Substitutions in a minibinder against a SiaC family protein

The binder covered a surface of helices and adjoining loops on the SiaC family regulatory phosphoprotein domain-containing protein from Cytophagales. This surface combined aromatic and small polar side chains with many acidic ones and an arginine. All structures and outcomes described here were computed, with each predicted complex assessed at its interface, and none was measured.

Target sequence: MFIENGKNLIVESKKDAYFVPYVNFDADTQHCLVEGESYLEDAFEFYDNMMNWFKEYFKTHQKVVLDCKLSYFNTSSSRALLDLFRLLKEFEDDGKQITVNWYYPKEDHDDMRIEGEDFMDESEMHLNIISY

Starting sequence of the 79-residue binder: GKFKPKEFLENPFLFEAVVRDAAHRVRKYLKGKGIDVDKEDVEDVAREVLEEFKGISAEDINEYIRDYIVPEVIRRILQ

Predicted complex (target, then binder):
């Protein structure tokens, strides 16, 4: 994926589509955000771009914080997120200092907390499960 | 790349992701028709359909859900 603003990855949320999450991966602050709804039929390409960003980022950096604040995601996004978290676990096992924060709304009686816990179990990547 | 249905149907974590996705699509469609359905009821129907449709050949998971699972769940809900 093309890197905008220097070494950063930015994807604007598309309100008309409401299916593309906001992405802001900032190498200067070492802070990465994915936020919104992820309802992509071919999520592989979208999330592969994010994974490629981390692969380049960790050639010259040792530390990152990733904030995930998703209100919904479809099956393709679930599979791609699993790939992403497994990649991050590989970097962590290789000595990188990685913090992943999984945000869920308190009013959500059903699913985002549980899905965060399930991602953690399935990927073996530690996720900090945080209510908001 | 494409994600094959078998990969999802054989992993309990991914199976539940398919259930939730199918249920979401069904509920969104029915809400657009003025019909509100309970999330857990739709998910239960989706699980039944997925178990019965495990043998259907599809090129990727999105085609499987869109073309086979969702229409059948809708049909059963509206019966």
């Amino acid at each position: 994926m093309f890197i905008e603003n220097g070494k950063n990855l930015i994807v604007e949320s598309k309100k008309d589509a409401y299916f593309v999450p906001y992405v802001n991966f900032d190498a200067d602050t070492q802070h990465c955000l994915v936020e919104g709804e992820s309802y992509l039929e071919d999520a592989f390409e979208f999330y592969d771009n994010m994974m490629n960003w981390f692969k380049e980022y960790f050639k010259t950096h040792q530390k990152v914080v990733l904030d995930c604040k998703l209100s919904y995601f479809n099956t393709s996004s679930s599979r791609a997120l699993l790939d992403l978290f497994r990649l991050l676990k590989e970097f962590e096992d290789d000595g990188k200092q990685i913090t992943v924060n999984w945000y869920y709304p308190k009013e959500d009686h059903d699913d985002m907390r549980i899905e965060g816990e399930d991602f953690m179990d399935e990927s073996e990547m530690h996720l900090n499960i945080i209510s908001y | 790349g494409k994600f094959k249905p078998k990969e999802f149907l054989e992993n309990p974590f991914l199976f539940e992701a398919v259930v939730r996705d199918a249920a979401h699509r069904v509920r969104k469609y029915l809400k657009g028709k003025g019909i509100d359905v309970d999330k857990e009821d739709v998910e239960d129907v989706a699980r039944e359909v997925l178990e019965e449709f495990k043998g259907i050949s599809a090129e990727d998971i999105n085609e499987y859900i869109r073309d086979y699972i969702v229409p059948e769940v809708i049909r059963r809900i509206l019966q």

Each trial made substitutions in the parent sequence, meaning the best binder up to that point, and was compared with it.

Trial 1 made Ala17Ile in the binder's second helix, where alanine had formed a backbone hydrogen bond to target Thr75. Predicted binding improved, and the variant became the parent sequence. Ile17 packed against target Thr75 and Ser78, and binder Asp21 gained a hydrogen bond to target Tyr72. The branched side chain probably filled space that alanine had left open beside these small residues.

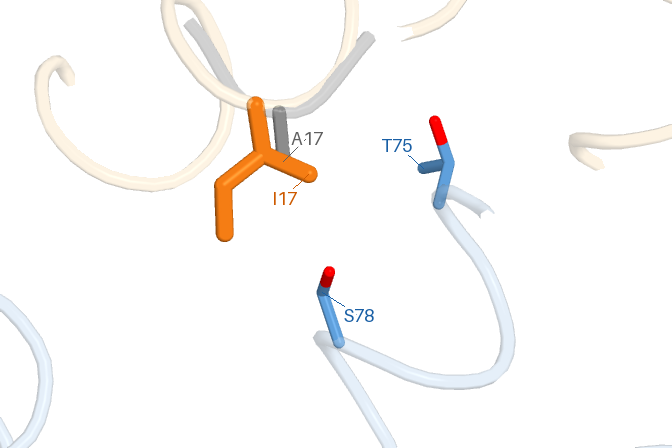
Ala17Ile beside target Thr75 and Ser78, with the old side chain in gray, the new one in orange and target residues in blue. The close-ups each come from a single predicted structure, whose polar contacts are dashed; the text counts only contacts that most of the models share.

Trial 2 combined Ile17Met/Ile65Tyr, in the second and fourth helices. Both isoleucines had rested on target Thr75, and Ile17 also on Ser78. Relative to the parent sequence, the pair appeared to disfavor the modelled complex strongly, and it was dropped. The binder could not be placed reliably. Longer side chains may have crowded target Thr75, although either substitution could have been responsible.

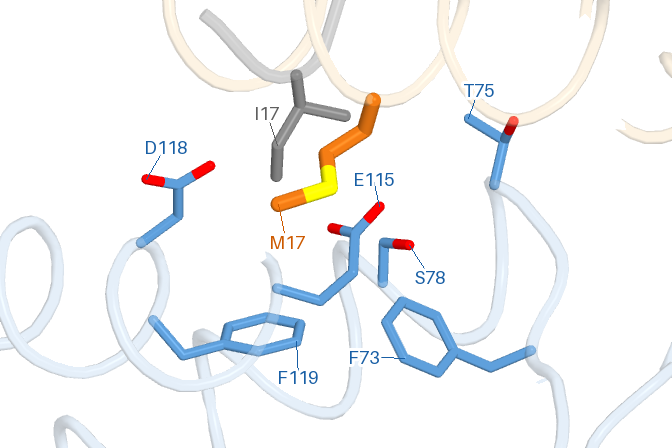
Ile17Met among target residues including Thr75, Ser78 and Phe119.

Trial 3 introduced Phe13Trp/Arg20Leu in the second helix. Phe13 had packed against target Leu82, Asp118, Phe119 and Glu122, while Arg20 had formed salt bridges with target Glu115 and Asp118. The variant was predicted to be a far poorer binder and was discarded. Its orientation on the target was uncertain. Leucine could not pair with the acidic patch, and tryptophan may have been too bulky for the neighboring site.

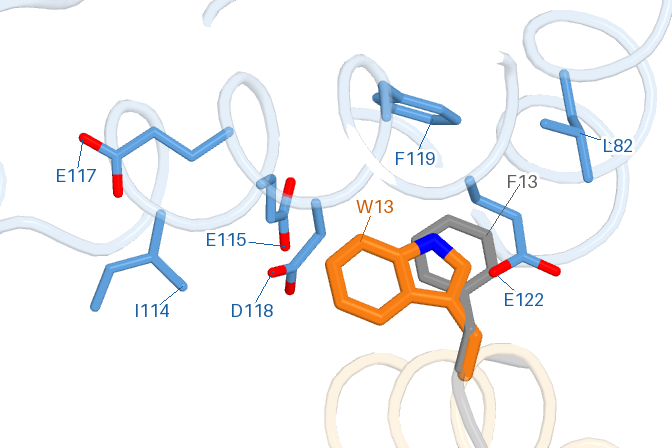
Phe13Trp laid onto the parent's pose, near target Leu82, Asp118, Phe119 and Glu122.

Trial 4 tested Leu14Trp, at a second-helix position that had packed against target Arg79. The variant was expected to bind about as well as the parent sequence, which was retained. Trp14 reached target Ser78 and Leu82 as well as Arg79, but packing was lost between binder Phe3 and target Ser76, and between binder Glu7 and target Arg79. The gains and losses may have cancelled.

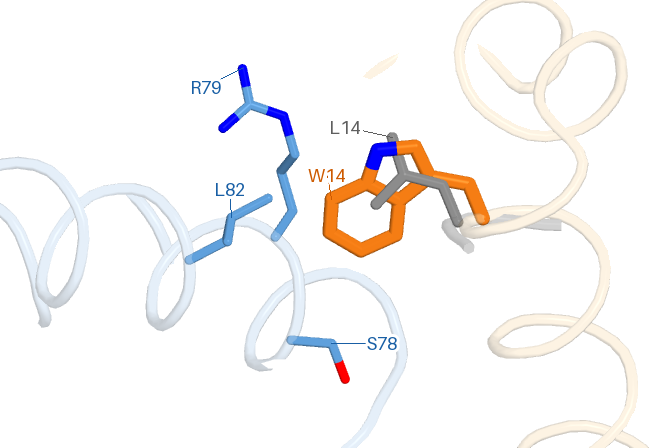
Leu14Trp beside target Ser78, Arg79 and Leu82.

Trial 5 paired Lys39Arg/Ile61Asn. Lys39, in the third helix, had formed a salt bridge with target Asp111, and Ile61, in the fourth, had packed against target Thr75. Computed binding worsened sharply, and neither substitution was kept. No dependable arrangement of the complex emerged. Because arginine preserved the charge, the loss of nonpolar packing at position 61 was the likelier cause, though it was not tested separately.

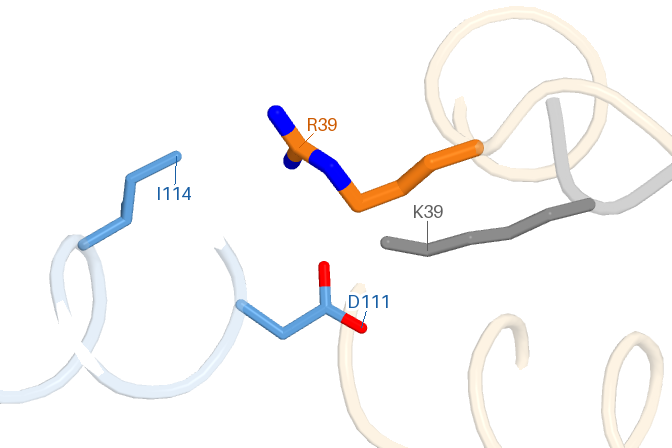
Lys39Arg near target Asp111 and Ile114.

Trial 6 made Lys28Glu, at a second-helix position with no persistent target contact. The substitution seemed to leave predicted complex formation essentially unaffected, and it was not adopted. Glu28 also made no lasting contact, which probably explained why a charge reversal mattered so little.

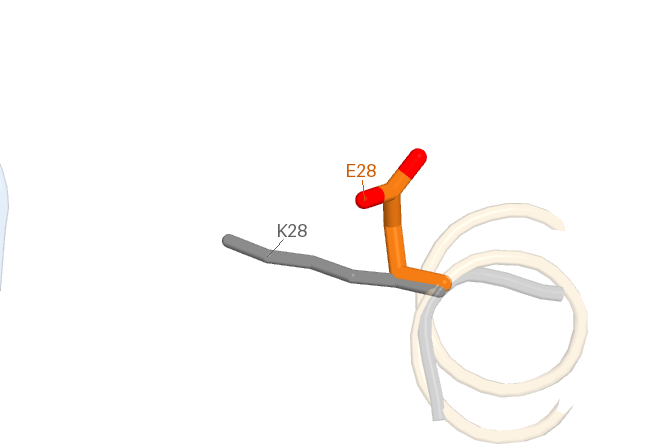
Lys28Glu, with no target residue close enough to be drawn.

Trial 7 combined Phe8Val/Asp21Lys. Phe8, in the first helix, had packed against target Thr75 and Arg79. Asp21, in the second, had lain against target Asn74 and hydrogen-bonded to target Tyr72 and to both the side chain and backbone of Thr75. The prediction was for a much weaker binder, and the parent sequence stood. The model did not settle on a convincing complex. Valine offered less packing surface, and lysine could not accept hydrogen bonds as the carboxylate had, so both may have contributed.

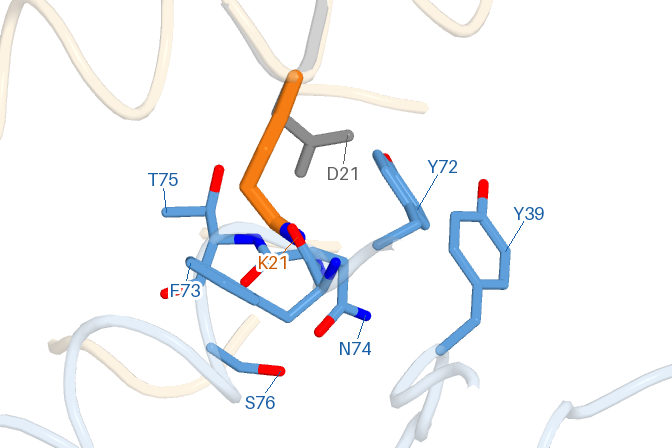
Asp21Lys laid onto the parent's pose, near target Tyr72, Asn74 and Thr75.

Trial 8 introduced Gly1Arg/Glu7Tyr. The N-terminal glycine had only grazed target Asp42 and Phe44, whereas Glu7, in the first helix, had packed against target Arg79 and formed a salt bridge with it. The variant was expected to bind worse than the parent sequence and was set aside. Its placement was unreliable. Removing the acidic partner of target Arg79 was a plausible cause, but an effect of Arg1 could not be excluded.

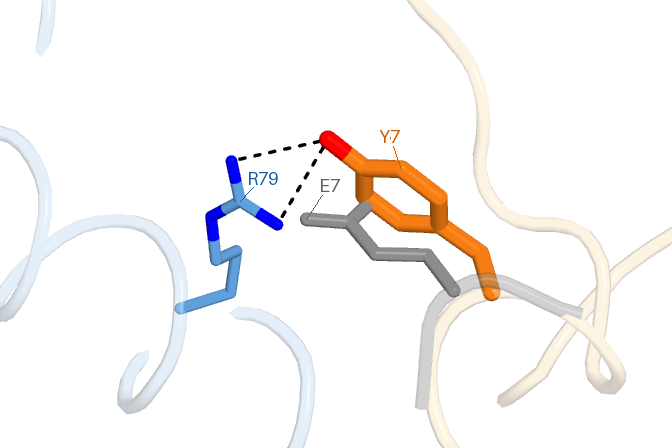
Glu7Tyr beside target Arg79.

Trial 9 made Phe3Tyr/Arg66Asp. Phe3, in the N-terminal loop, had packed against target Phe44, Ser76, Arg79 and Ala80, and Arg66, in the fourth helix, had formed a salt bridge with target Glu41. Predicted binding improved greatly, and both substitutions were carried forward. Tyr3 kept the same packing partners, Asp66 hydrogen-bonded to target Tyr39, and binder Asn62 lost its hydrogen bond to the backbone of target Glu41. These contacts did not readily explain so large a gain, and neither substitution could be credited individually.

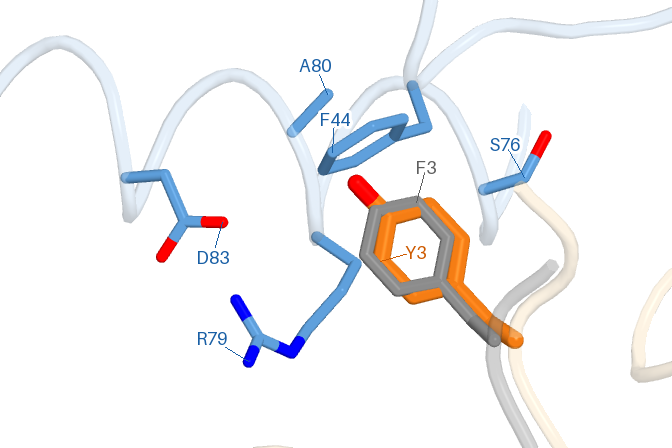
Phe3Tyr among target Phe44, Ser76, Arg79, Ala80 and Asp83.

Trial 10 paired Phe15Lys/Gln79Arg, in the binder's second helix and at its C-terminus. Neither original residue had touched the target consistently. Modelled complex formation appeared about the same, and the parent sequence was retained. The new side chains also stayed out of steady contact, so their positive charges presumably had little influence on the interface.

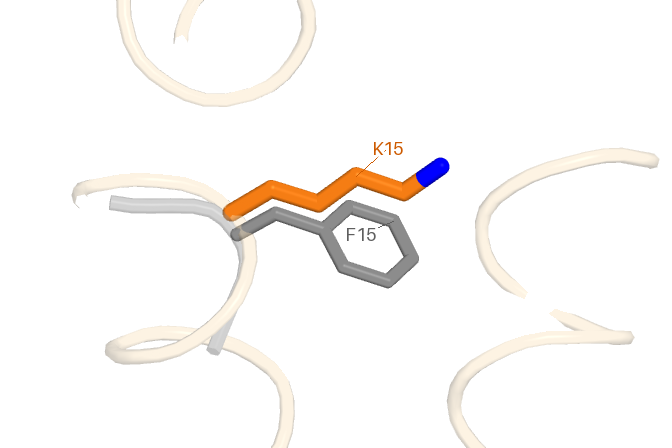
Phe15Lys, with no target residue close enough to be drawn.

Trial 11 tested Tyr3Leu, replacing the ring that lay against target Phe44, Ser76, Arg79 and Ala80. The variant was computed to be a far poorer binder and was dropped. Leu3 no longer reached target Ala80. Binder Glu7 also lost its packing on target Arg79, and binder Ile61 and Asn62 lost their packing and hydrogen bond, respectively, with target Ser76. An aromatic ring, whether phenylalanine or tyrosine, apparently filled this site and supported nearby contacts better than leucine did.

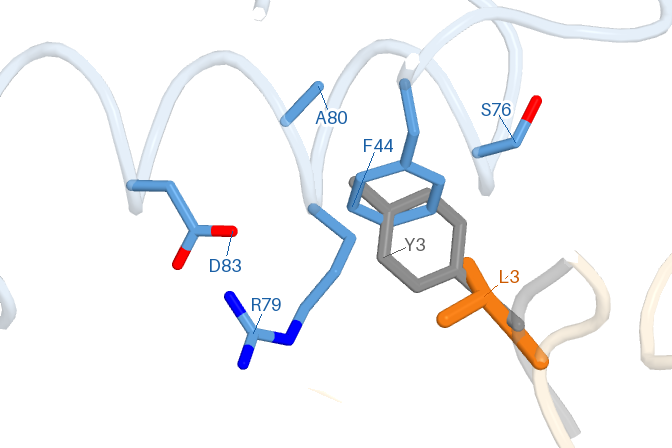
Tyr3Leu among target Phe44, Ser76, Arg79, Ala80 and Asp83.

Trial 12 made Glu7Asp, shortening the side chain that had packed and formed a salt bridge with target Arg79. The variant was predicted to bind much worse than the parent sequence and was not kept. Asp7 made only a backbone hydrogen bond to target Arg79, and a new salt bridge between binder Lys2 and target Glu41 did not compensate. With the charge unchanged, the likely problem was that aspartate was one methylene too short.

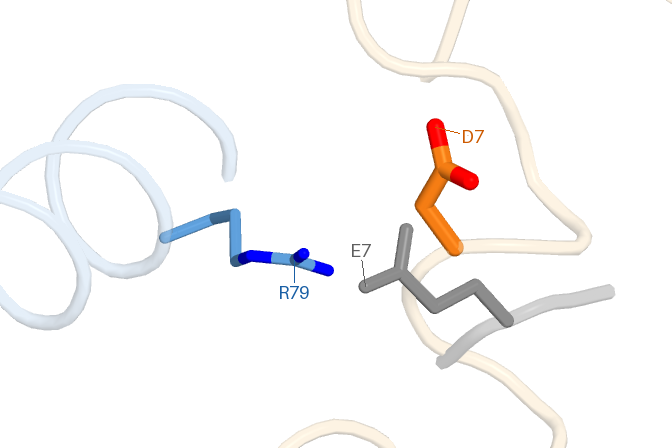
Glu7Asp beside target Arg79.

Trial 13 combined Asn11Phe/Asn62Met. Asn11, in the loop after the first helix, had brushed target Glu122, and Asn62, in the fourth helix, had hydrogen-bonded to target Ser76. Computed binding deteriorated severely, and the pair was discarded. No trustworthy binding geometry was obtained. Methionine could not readily replace the amide's hydrogen bond, and phenylalanine may have suited the nearby carboxylate poorly.

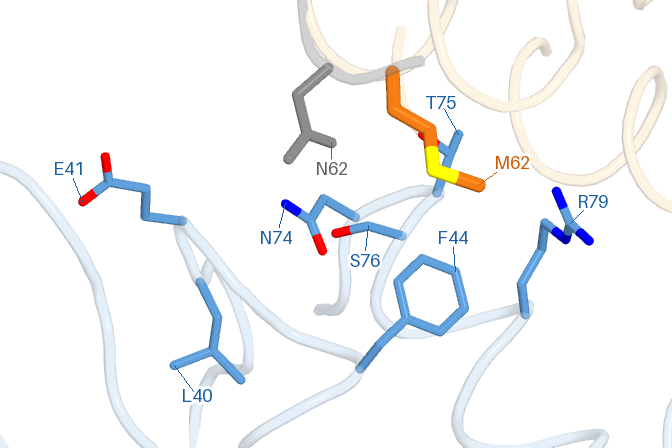
Asn62Met among target residues including Leu40, Glu41, Asn74 and Ser76.

Trial 14 introduced Leu14Trp/Ser57Glu. Leu14 had packed against target Arg79, while Ser57, in a loop, had no stable target contact. The pair appeared to favor the predicted complex, and both substitutions entered the parent sequence. Trp14 again covered target Ser78, Arg79 and Leu82, and Glu57 made no steady contact. Binder Asn62 gained a hydrogen bond to the backbone of target Leu40, and binder Asp66 packed against target Tyr39. However, binder Phe13 lost its packing on target Leu82 and Phe119, as did binder Ile17 on target Thr75. Since Leu14Trp alone had been roughly neutral in an earlier parent, the gain might have depended on Glu57 or on the substitutions adopted in between.

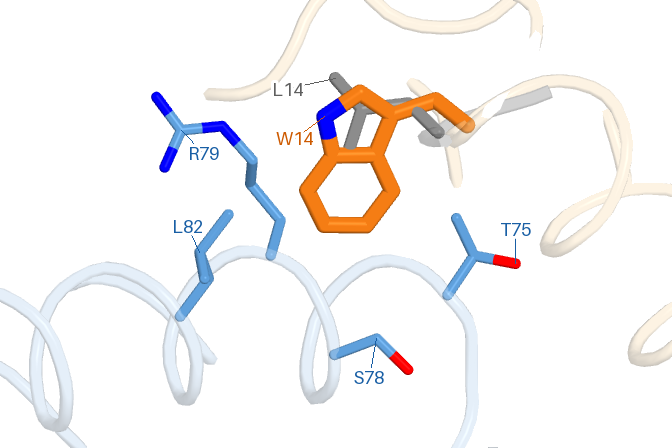
Leu14Trp beside target Thr75, Ser78, Arg79 and Leu82.

Trial 15 made Gly1Tyr/Ile65His. Gly1 had formed a backbone-to-backbone hydrogen bond with target Glu41, and Ile65 had packed against target Thr75. The variant was predicted to be a better binder and became the parent sequence. Tyr1 packed against target Phe44, His65 touched target Thr75 only lightly, and binder Glu7 lost its packing on target Arg79 while keeping the salt bridge. The new aromatic contact may have outweighed these losses, although the substitutions were not separated.

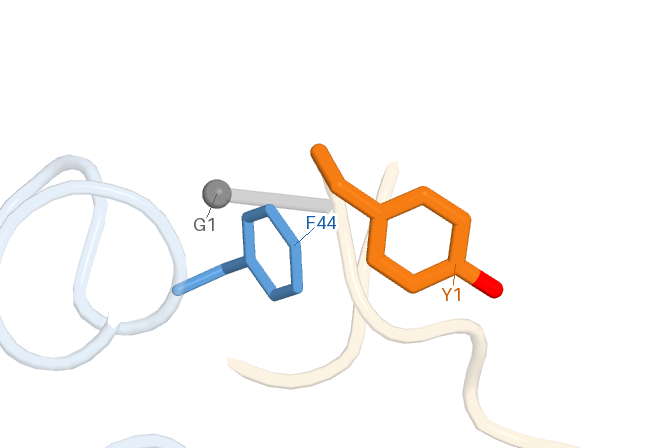
Gly1Tyr beside target Phe44, with the old binder laid onto the new pose.

Trial 16 paired Ile17Ala/Asn62Tyr. In this parent, Ile17 again packed against target Thr75, and Asn62 hydrogen-bonded to target Asn74, Ser76 and the backbone of Leu40. The variant was expected to bind far worse and was dropped. Its position on the target remained unresolved. Alanine reversed the favorable substitution of trial 1 but had supported a complex in the starting design, suggesting that a bulky ring at the polar site of Asn62 added to the damage.

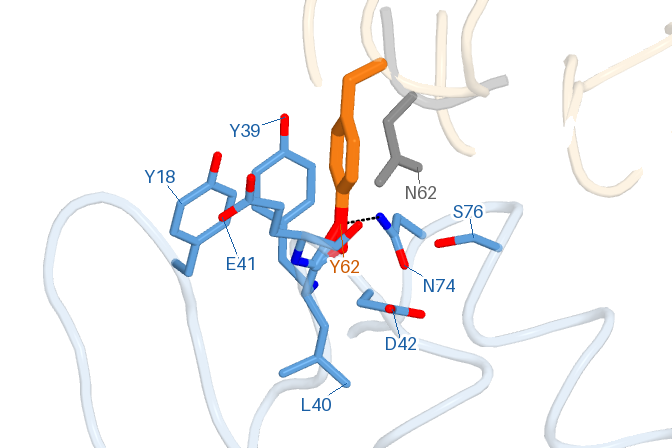
Asn62Tyr among target residues including Leu40, Glu41, Asn74 and Ser76.

Trial 17 tested Lys2His, at an N-terminal loop position that had made only marginal contact with target Glu41. Predicted binding fell steeply, and the parent sequence was retained. The complex could not be modelled with confidence. Losing a positive charge near target Glu41 may have mattered, but so slight a contact did not account for the size of the effect.

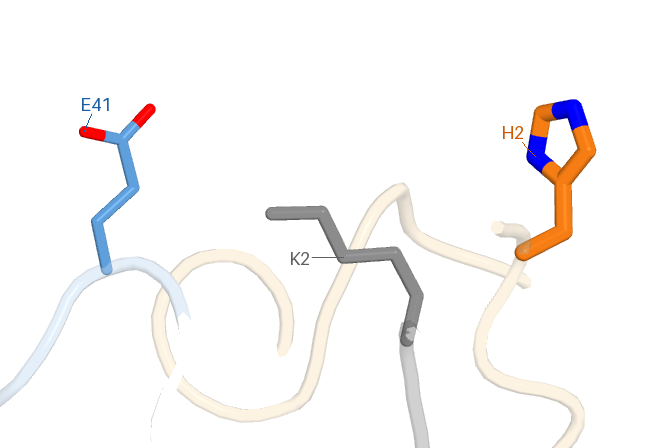
Lys2His laid onto the parent's pose, near target Glu41.

The best design overall came from trial 15 and carried Gly1Tyr/Phe3Tyr/Leu14Trp/Ala17Ile/Ser57Glu/Ile65His/Arg66Asp. It was predicted to bind far better than the starting design, with a confidently modelled interface.

Final sequence: YKYKPKEFLENPFWFEIVVRDAAHRVRKYLKGKGIDVDKEDVEDVAREVLEEFKGIEAEDINEYHDDYIVPEVIRRILQ

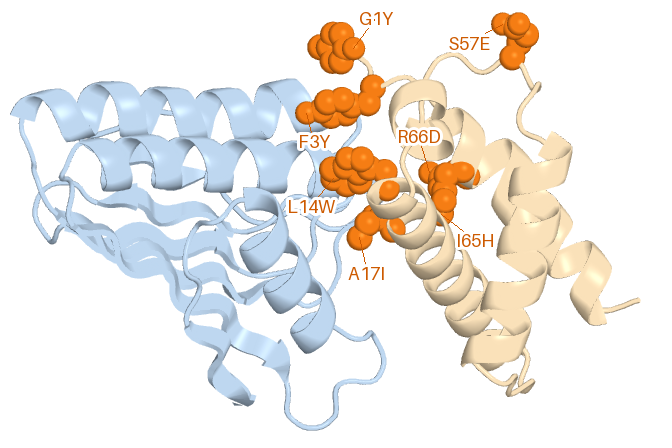
The whole final complex, with the target in pale blue, the binder in pale orange and side chains that differ from the start as orange spheres.

Overall, the predictions favored a binder that enclosed the target helix running from Thr75 to Leu82 with aromatic and branched side chains. Single substitutions supported an aromatic ring at binder position 3, against target Phe44 and Ala80; glutamate at 7, long enough to reach target Arg79; isoleucine over alanine at 17, against target Thr75; and lysine over histidine at 2. Binder Phe8, Trp14 and Ile61 completed the packing on this helix, with Tyr1 on target Phe44 and Phe13 on target Asp118 and Glu122, though the individual value of each was less certain.

Around that core, the favored design used polar side chains matched to their partners. Binder Asp21 and Asn62 hydrogen-bonded around target Asn74, Thr75 and Ser76, and binder Asp66 and His24 did so with target Tyr39 and Asp110, respectively. Binder Arg20 and Lys39 supplied positive charge to target Glu115, Asp118 and Asp111, while binder positions 15, 28 and 79 tolerated changes in charge. The predictions argued against leucine at binder position 3, aspartate at 7 and histidine at 2. On the weaker evidence of paired substitutions, they also argued against reducing the nonpolar packing at 8 or 61, removing the charge at 20, reversing it at 21, or replacing Asn62 with a large hydrophobic side chain.